Target, the bacterial DNA-binding transcriptional regulator OmpR: MQENYKILVVDDDMRLCALLERYLTEQGFQVRSVANAEQMDRLLTRESFHLMVLDLMLPGEDGLSICRRLRSQSNPMPIIMVTAKGEEVDRIVGLEIGADDYIPKPFNPRELLARIRAVLRRQANETARRTVTGRGGNCFR

Starting design, a minibinder of 67 residues: QEKPIADEVEIILWAHAFRALQRMLRRDPGDREARAQWAFIMRILRESYSPAEFRRVLRRIRELLRQ

A model of the two together, with the target as the first chain:
């Protein structure tokens, strides 16, 4: 069910975080938000999440650095990056370091919801495939 | 196809997006990406709702932007 999915929002815009918590909760998700990498790290020691919405422009450690660090630690949690500036270059770099999708800021709320659902759908399919082969991407037998 | 009635939280999110675009365009009226995003969002709103609901949503957004 949709309400089994937990979403972590990392964005220093506290009003946006509050709005996203309300919006995504209304759509059936469990939602947490944090304002920076330090708060994110503390929360991740206690809870796991199915997807992160990660703002690129954070004070302190920025979103690209966070994404690179999580992937270097072999954390497979899907990440949707939210970006405003240098979008072409930052998007390419983010995808190369392992982000699952990008959305420009300011974003269309329905587009964000659709991208969250699409990424979670891909994750579920990849999990089903792994039970068959033990390696990524293959047919079922 | 069914045209939805706009959720108040979604309208507030749209208003938040428009306020950010307004700030960008005040700084640089020639910001082509901000203009394109503004036009794109306006098209999505127009296509997502009936004409009457679209007018109501825009009225509500204008009210929120005044605050």
């Amino acid at each position: 069910m949709q309400e089994n999915y937990k979403i972590l929002v990392v964005d220093d815009d506290m009003r946006l975080c509050a709005l996203l918590e309300r919006y995504l909760t209304e759509q059936g998700f469990q939602v947490r938000s944090v304002a920076n990498a330090e708060q994110m790290d503390r929360l991740l020691t206690r809870e796991s999440f199915h997807l992160m919405v990660l703002d690129l422009m954070l004070p302190g450690e920025d979103g690209l650095s966070i994404c690179r660090r999580l992937r270097s630690q072999s954390n497979p949690m899907p990440i949707i990056m939210v970006t405003a500036k240098g979008e072409e270059v930052d998007r390419i770099v983010g995808l190369e370091i392992g982000a699952d999708d990008y959305i420009p800021k300011p974003f269309n709320p329905r587009e964000l919801l659709a991208r969250i659902r699409a990424v979670l759908r891909r994750q579920a399919n990849e999990t089903a495939r792994r039970t068959v082969t033990g390696r990524g991407g293959n047919c079922f037998r | 196809q069914e045209k939805p009635i706009a959720d108040e939280v979604e309208i507030i999110l749209w208003a938040h997006a428009f306020r950010a675009l307004q700030r960008m365009l005040r700084r640089d009226p020639g910001d082509r990406e901000a203009r394109a995003q503004w036009a794109f969002i306006m098209r999505i709103l127009r296509e997502s709702y009936s004409p009457a609901e679209f007018r109501r949503v825009l009225r509500r957004i204008r009210e929120l932007l005044r605050q």

The site on OmpR has two parts. One is a helix that presents Leu16, Leu19, Leu20 and Tyr23, bordered by the charged Arg15, Arg22 and Glu26, with Asp13 in the preceding loop. The other runs from a loop bearing Pro106, Phe107 and Asn108 into a helix bearing Pro109, Arg110 and Glu111, with Lys85 and Gly86 in a loop nearby. The binder's first helix lies across both parts.

All structures and binding effects described here are computed, not measured. Each mutant is made from and compared with the template, meaning the best design so far.

The first mutation is tryptophan 14 to glutamate, in the binder's first helix, where the indole rests on the target's Asn108 and Pro109. Against the template, predicted binding is about equivalent. Glu14 still touches Pro109 and hydrogen bonds to Asn108, while the binder's second helix gains contacts that may offset the loss of the ring. The template keeps Trp14.

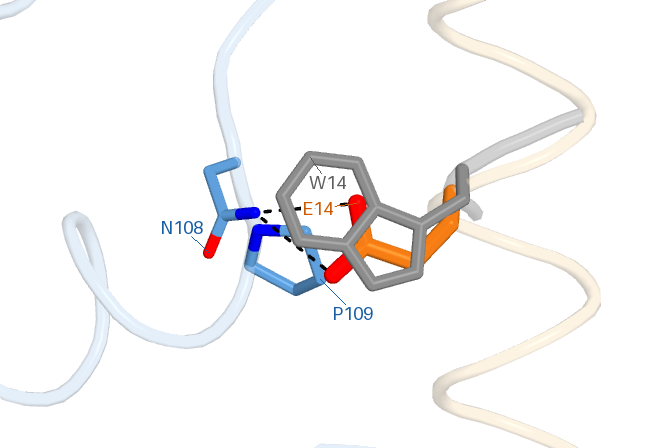
Tryptophan 14 to glutamate beside Asn108 and Pro109, with the old side chain gray, the new one orange and the target's residues blue. The close-ups each come from a single predicted structure, whose polar contacts are dashed; some don't hold up in repeat predictions, and the text doesn't count them.

Glutamate 10 to aspartate shortens a first-helix side chain that lies against the target's Tyr23 and Pro109 and forms a salt bridge with its Arg110. Computed binding strength is far lower than for the template, and the mutant is set aside. It cannot be placed reliably on the target, so its contacts are unknown. Aspartate may be too short to present the same charge to Arg110.

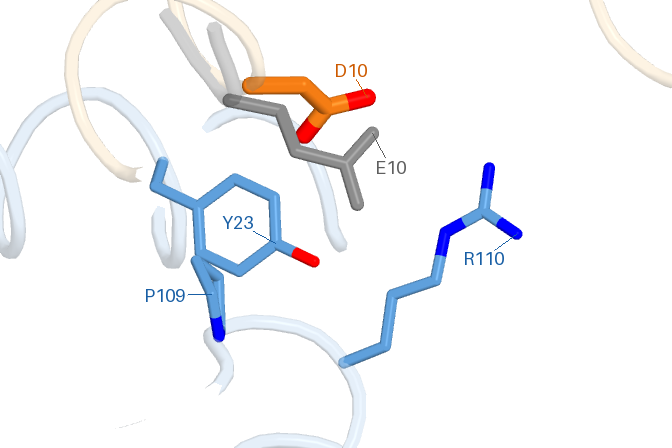
Glutamate 10 to aspartate, laid onto the template's pose, with target Tyr23, Pro109 and Arg110.

Histidine 16 to lysine replaces a first-helix ring that hydrogen bonds to the target's Asp13 and touches its Leu16. The mutant's predicted grip is far looser than before, and His16 stays. Again the model settles on no dependable arrangement. Lysine could in principle pair with Asp13, so the result suggests that a flexible cation is a poor substitute for the compact imidazole.

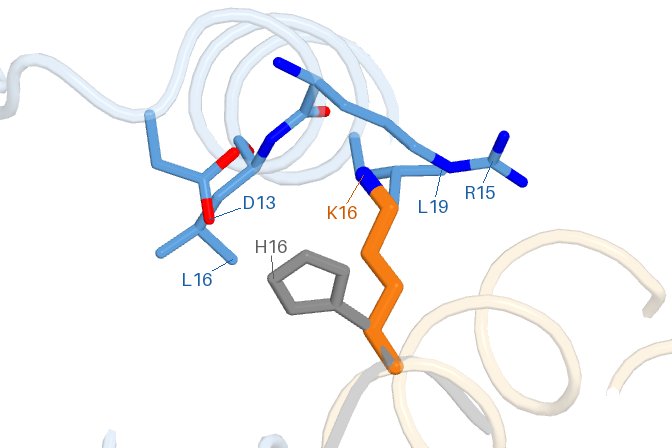
Histidine 16 to lysine, laid onto the template's pose, with target Asp13, Arg15, Leu16 and Leu19.

Isoleucine 12 to glutamine puts a polar group where the first helix leans on the target's Leu19. With this mutation, the complex is expected to form far more readily. Gln12 preserves the Leu19 contact and adds a hydrogen bond to the target's Arg22. Glutamine probably suits this border because its methylenes can cover the leucine while its amide reaches the charged rim. This mutant becomes the template.

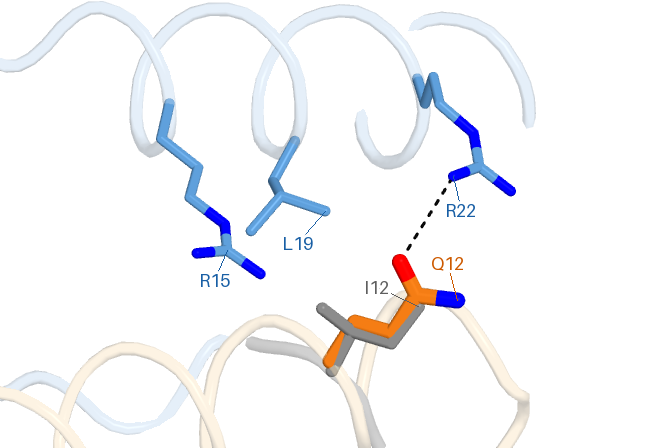
Isoleucine 12 to glutamine, with target Arg15, Leu19 and Arg22.

Valine 9 to alanine trims a first-helix residue nestled among the target's Leu19, Arg22, Tyr23 and Glu26. Relative to the template, modelled binding is much weaker. Ala9 reaches only Arg22 and Tyr23, which suggests that valine's branches are needed to fill this stretch of the surface. Val9 is retained.

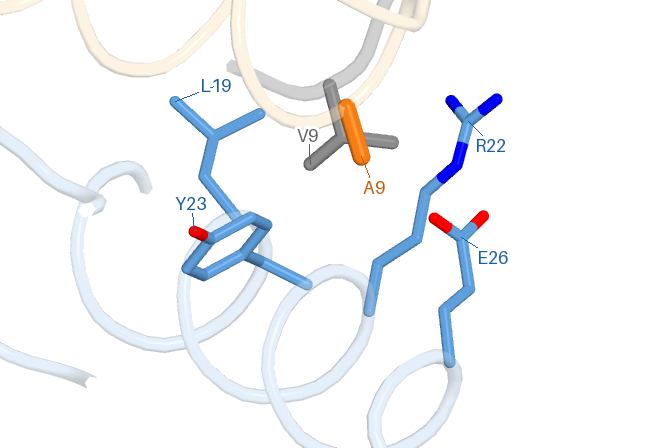
Valine 9 to alanine, with target Leu19, Arg22, Tyr23 and Glu26.

Histidine 16 to glutamate returns to the ring that hydrogen bonds to the target's Asp13 and, in this template, touches its Arg15, Leu16 and Leu19. Predicted affinity falls far below the template's, so His16 remains. Glu16 forms a salt bridge with Arg15 but gives up Asp13, Leu16 and Leu19. Since lysine also fares badly, histidine's shape and hydrogen bonding appear to matter more than a charge of either sign.

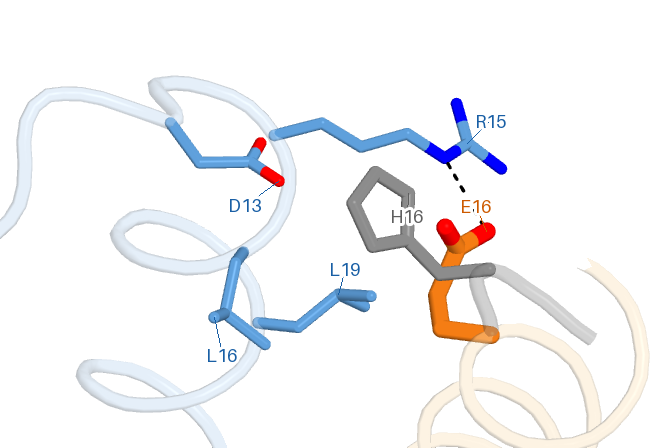
Histidine 16 to glutamate, with target Asp13, Arg15, Leu16 and Leu19.

Alanine 6 to glutamate adds a charge to the binder's opening loop, at a position with no lasting contact with OmpR. The modelled hold on the target is much looser, and the mutation is dropped. Glu6 finds no partner either. The binder's Pro4 leaves the target's Arg110 and its Glu10 meets the target's Tyr23, but these shifts do not clearly explain so large a loss.

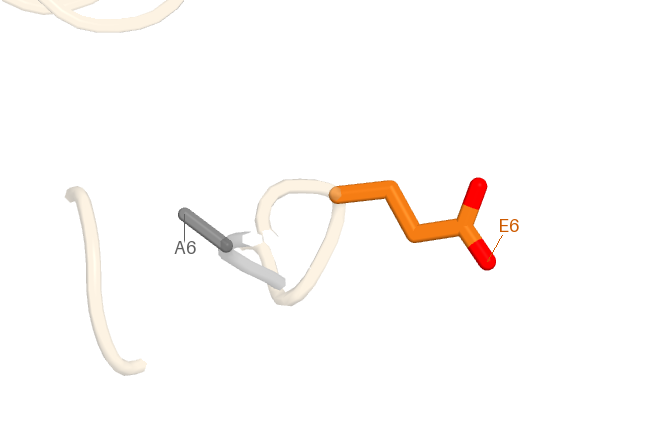
Alanine 6 to glutamate, with the template laid onto the mutant's pose and no target residue near enough to draw.

Isoleucine 5 to proline alters the same loop, at a residue that only grazes the target's Arg110. The complex is predicted to form about as readily as before. Pro5 is just as marginal a contact, and a new hydrogen bond from the backbone of the binder's Pro4 to Arg110 brings no evident benefit. The template is unchanged.

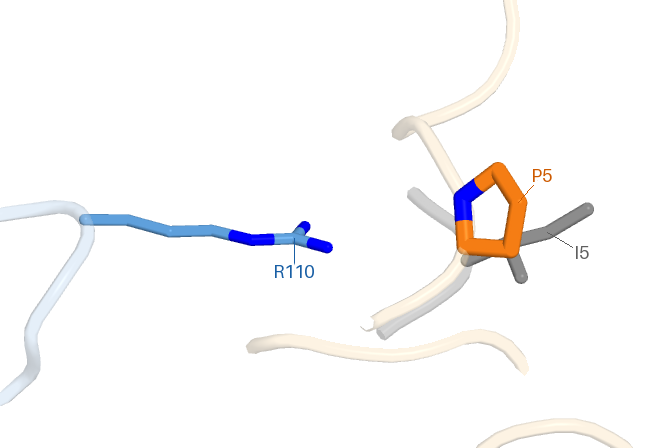
Isoleucine 5 to proline, with target Arg110.

Isoleucine 41 to asparagine changes a residue of the second helix that sits against the target's Pro106. Compared with the template, predicted binding is stronger. Asn41 trades that contact for a hydrogen bond to the target's Asn108, and an amide plausibly suits this polar neighbor better than a hydrocarbon does. Other contacts also shift, with the binder's Gln12 gaining a hydrogen bond to the target's Arg15. The template now carries Gln12 and Asn41.

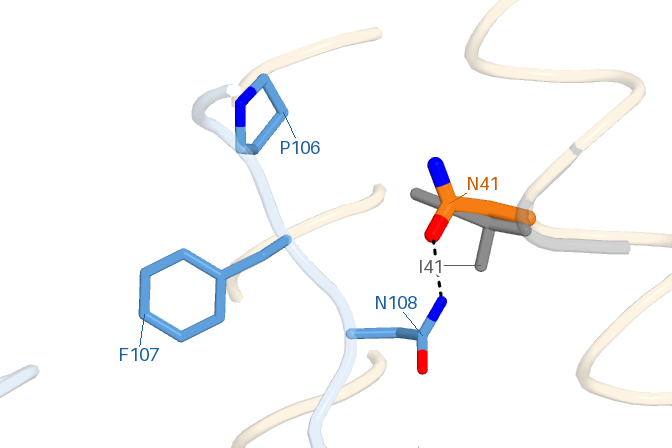
Isoleucine 41 to asparagine, with the earlier binder laid onto the mutant's pose, beside target Pro106, Phe107 and Asn108.

Asparagine 41 to alanine removes the amide that bonds to the target's Asn108. Binding strength in the model is lower than for the template. Ala41 rests on the target's Pro106, as isoleucine does, which supports the view that the advantage of asparagine lies in its hydrogen bond and not simply in shedding bulk. Asn41 is kept.

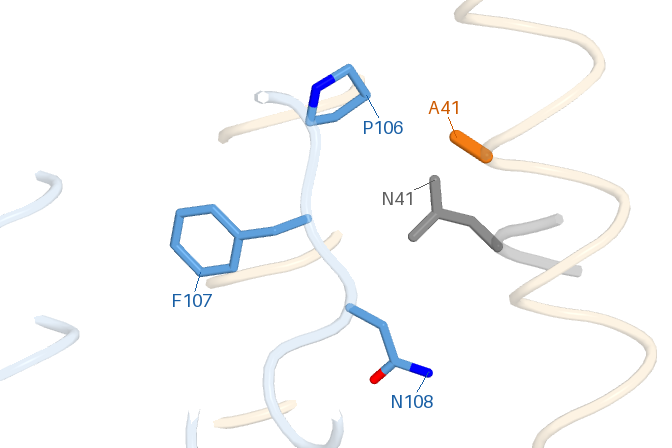
Asparagine 41 to alanine, with target Pro106, Phe107 and Asn108.

Glutamate 10 to phenylalanine puts an aromatic ring in place of the acid that touches the target's Tyr23 and Pro109 and pairs with its Arg110. The computed grip is far looser than before, and the mutant is discarded. Phe10 lies against all of these residues but cannot form the salt bridge. A new hydrogen bond from the binder's Ser48 to Arg110 apparently does not compensate.

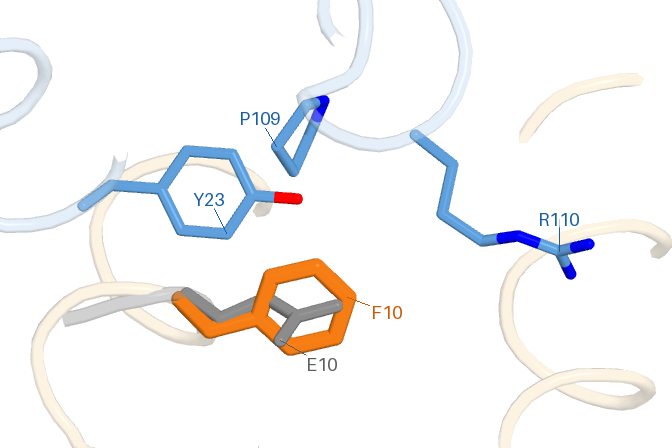
Glutamate 10 to phenylalanine, with target Tyr23, Pro109 and Arg110.

Glutamate 10 to methionine offers the same target residues a flexible, uncharged chain of similar length. The complex is expected to form much less readily, so Glu10 stays. Met10 keeps Tyr23 and Pro109 but does not engage Arg110. Together, the aspartate, phenylalanine and methionine mutants imply that this position needs both a negative charge and the reach to deliver it.

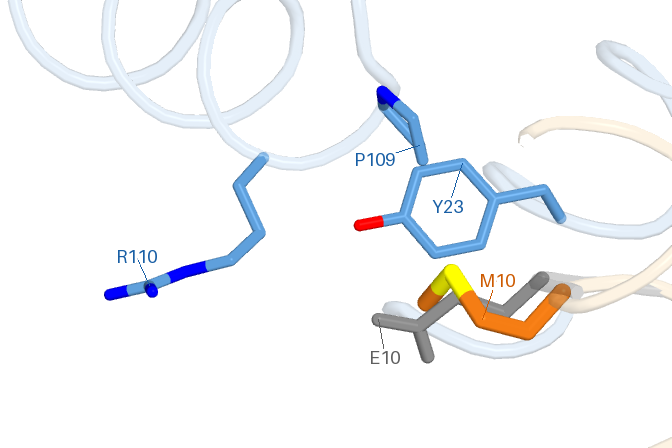
Glutamate 10 to methionine, with target Tyr23, Pro109 and Arg110.

Glutamate 33 to glutamine neutralizes a second-helix residue that lies along the target's Lys85 and hydrogen bonds to the backbone of its Gly86. Mutant and template are roughly equivalent in predicted binding. Gln33 merely brushes those residues, so the contacts at this edge seem to contribute little. The template retains Glu33.

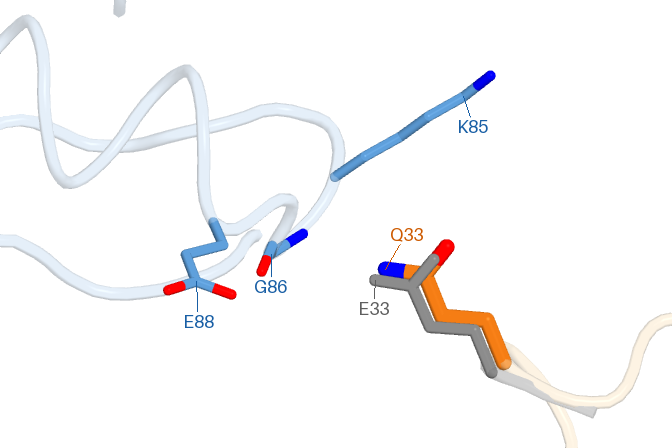
Glutamate 33 to glutamine, with target Lys85, Gly86 and Glu88.

Methionine 24 to isoleucine introduces a shorter, branched side chain where the first helix meets the target's Lys85 and Pro106. Computed affinity is about level with the template's. Ile24 keeps Lys85 and loses Pro106, a contact that is probably dispensable because other binder residues also cover the proline. The mutation is not carried forward.

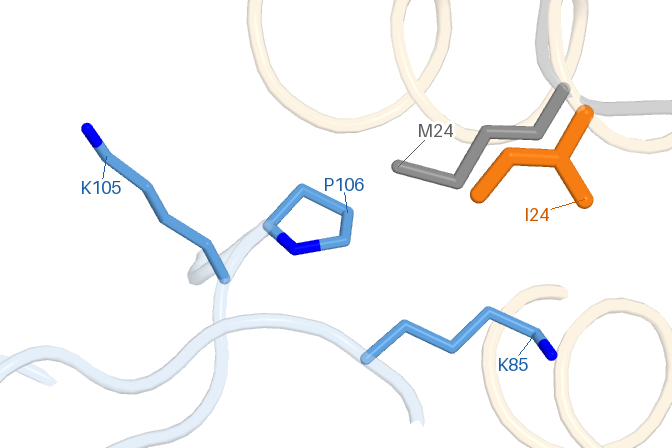
Methionine 24 to isoleucine, with target Lys85, Lys105 and Pro106.

Alanine 17 to phenylalanine enlarges a first-helix residue that scarcely reaches the target's Pro106 and Phe107. The predicted grip is neither appreciably tighter nor looser, and Ala17 remains. Phe17 spreads over Pro106, Phe107 and Asn108, and the binder's Glu33 gains a salt bridge with the target's Lys85. The contacts do not explain why these additions bring no gain.

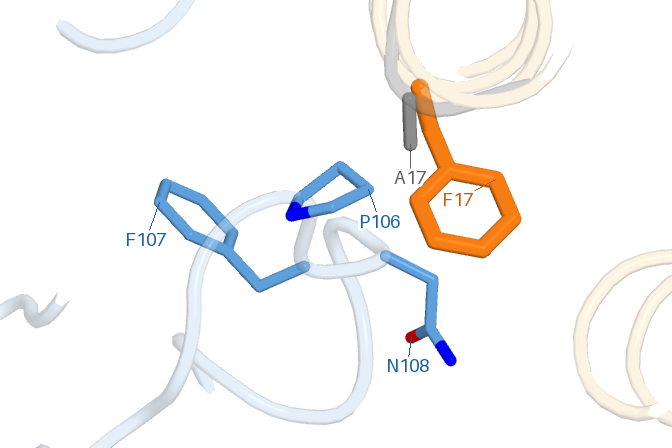
Alanine 17 to phenylalanine, with target Pro106, Phe107 and Asn108.

Isoleucine 44 to tyrosine lengthens a second-helix side chain that only skims the target's Asn108 and Arg110. With this change, the complex is predicted to form more readily. Tyr44 settles against Asn108, Arg110 and Glu111 while the other contacts hold steady. The ring probably spans a gap that isoleucine leaves open, and its hydroxyl is compatible with polar surroundings. Tyr44 joins Gln12 and Asn41 in the template.

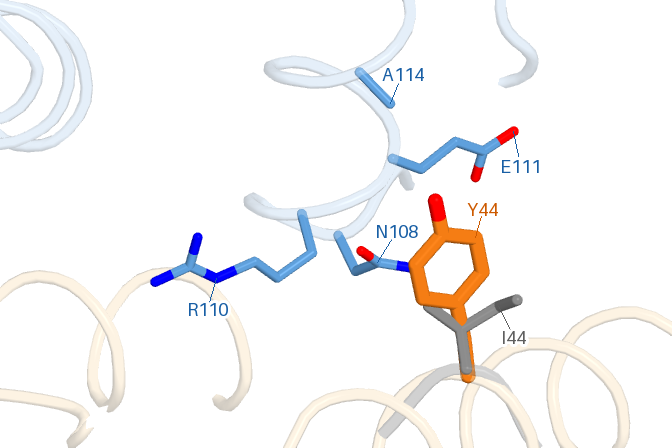
Isoleucine 44 to tyrosine, with target Asn108, Arg110, Glu111 and Ala114.

Phenylalanine 40 to proline replaces a second-helix ring that rests on the target's Glu111. Against the template, computed binding is far weaker, and Phe40 is kept. Pro40 makes no consistent contact, and the binder's Arg19 now lies near the like-charged Arg15 of the target. Proline lacks the backbone amide hydrogen used in a helix, so distortion near the binder's Asn41 and Tyr44 may add to the cost of losing the ring.

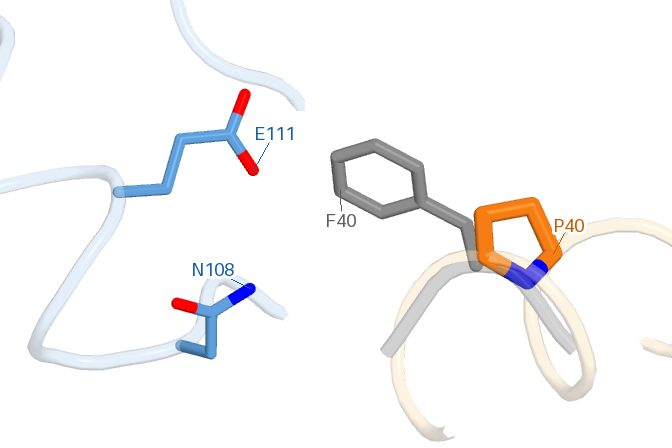
Phenylalanine 40 to proline, with target Asn108 and Glu111.

Aspartate 7 to serine removes a negative charge from the opening loop, close to the target's similarly charged Glu26. Modelled binding strength is about the same as the template's. Ser7 hydrogen bonds to Glu26, but exchanging repulsion for a polar contact may count for little in a loop that is likely mobile and wet. The template keeps Asp7.

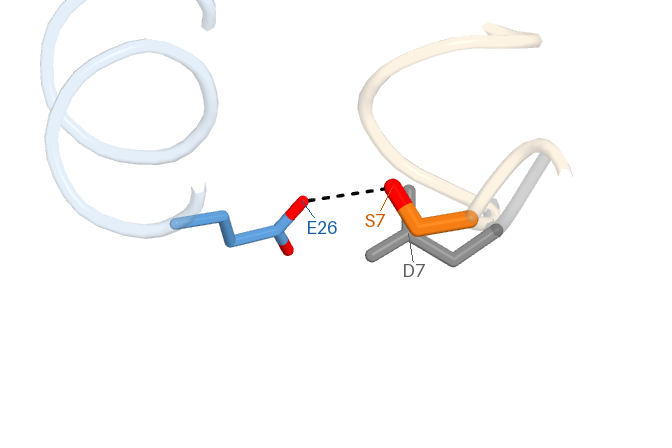
Aspartate 7 to serine, with target Glu26.

Asparagine 41 to isoleucine restores the starting residue, now alongside Tyr44, in place of the amide bonded to the target's Asn108. The mutant's predicted hold is far looser than before, so Asn41 stays. Ile41 hardly reaches the target's Pro106, and the binder's Val9, Trp14 and Ala20 each give up some packing. As with alanine, the missing hydrogen bond is the likely cause, and Tyr44 does not appear to make it redundant.

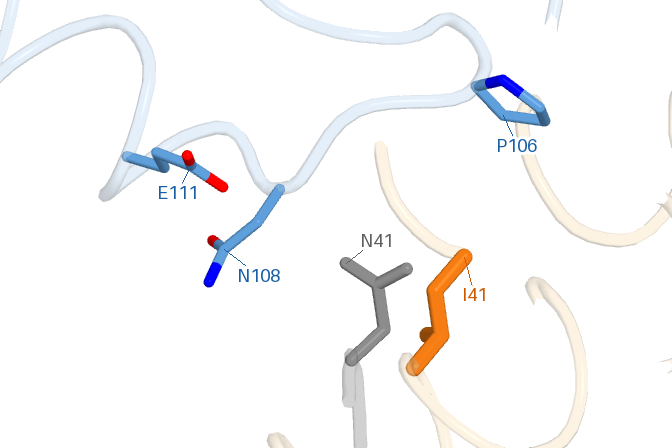
Asparagine 41 to isoleucine, with target Pro106, Asn108 and Glu111.

The best design of the series combines isoleucine 12 to glutamine, isoleucine 41 to asparagine and isoleucine 44 to tyrosine. It is predicted to bind far more strongly than the starting design, and its interface is modelled with confidence.

Final design: QEKPIADEVEIQLWAHAFRALQRMLRRDPGDREARAQWAFNMRYLRESYSPAEFRRVLRRIRELLRQ

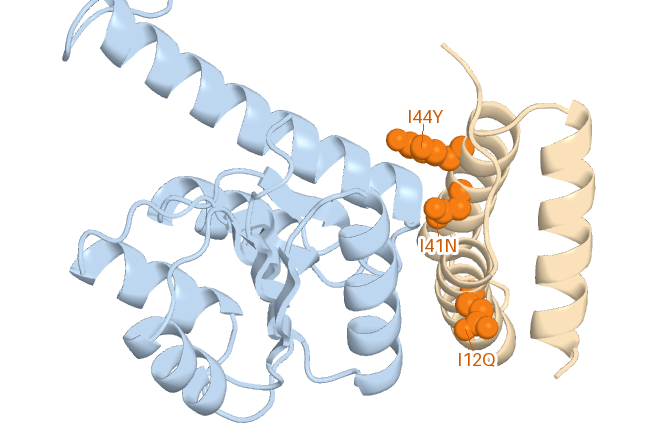
The whole final complex, with OmpR pale blue, the binder pale orange and the side chains that differ from the start as orange spheres.

Against this site, the predictions favor a hydrophobic center surrounded by closely matched polar groups. On the binder's first helix, Val9 and Leu13 cover the target's Leu19 and Tyr23. Position 9 needs more bulk than alanine provides, while the role of Leu13 is inferred from its contacts alone. Around them, the preferred residues are a glutamate at position 10, long enough to pair with the target's Arg110, a glutamine at 12 that covers its Leu19 and bonds to a neighboring arginine, and a histidine at 16 that bonds to its Asp13. On the second helix, the predictions favor asparagine at 41, facing the target's Asn108, and aromatic rings at 40 and 44, beside its Glu111.

The changes to avoid, on the same computed evidence, are shortening the binder's Glu10 or making it hydrophobic, exchanging His16 for lysine or glutamate, and placing a nonpolar residue at 41, proline at 40 or glutamate at 6. Binder positions 5, 7, 14, 17, 24 and 33 tolerate the substitution tried at each without a clear gain, even where new contacts appear, so an added contact does not by itself mean stronger predicted binding.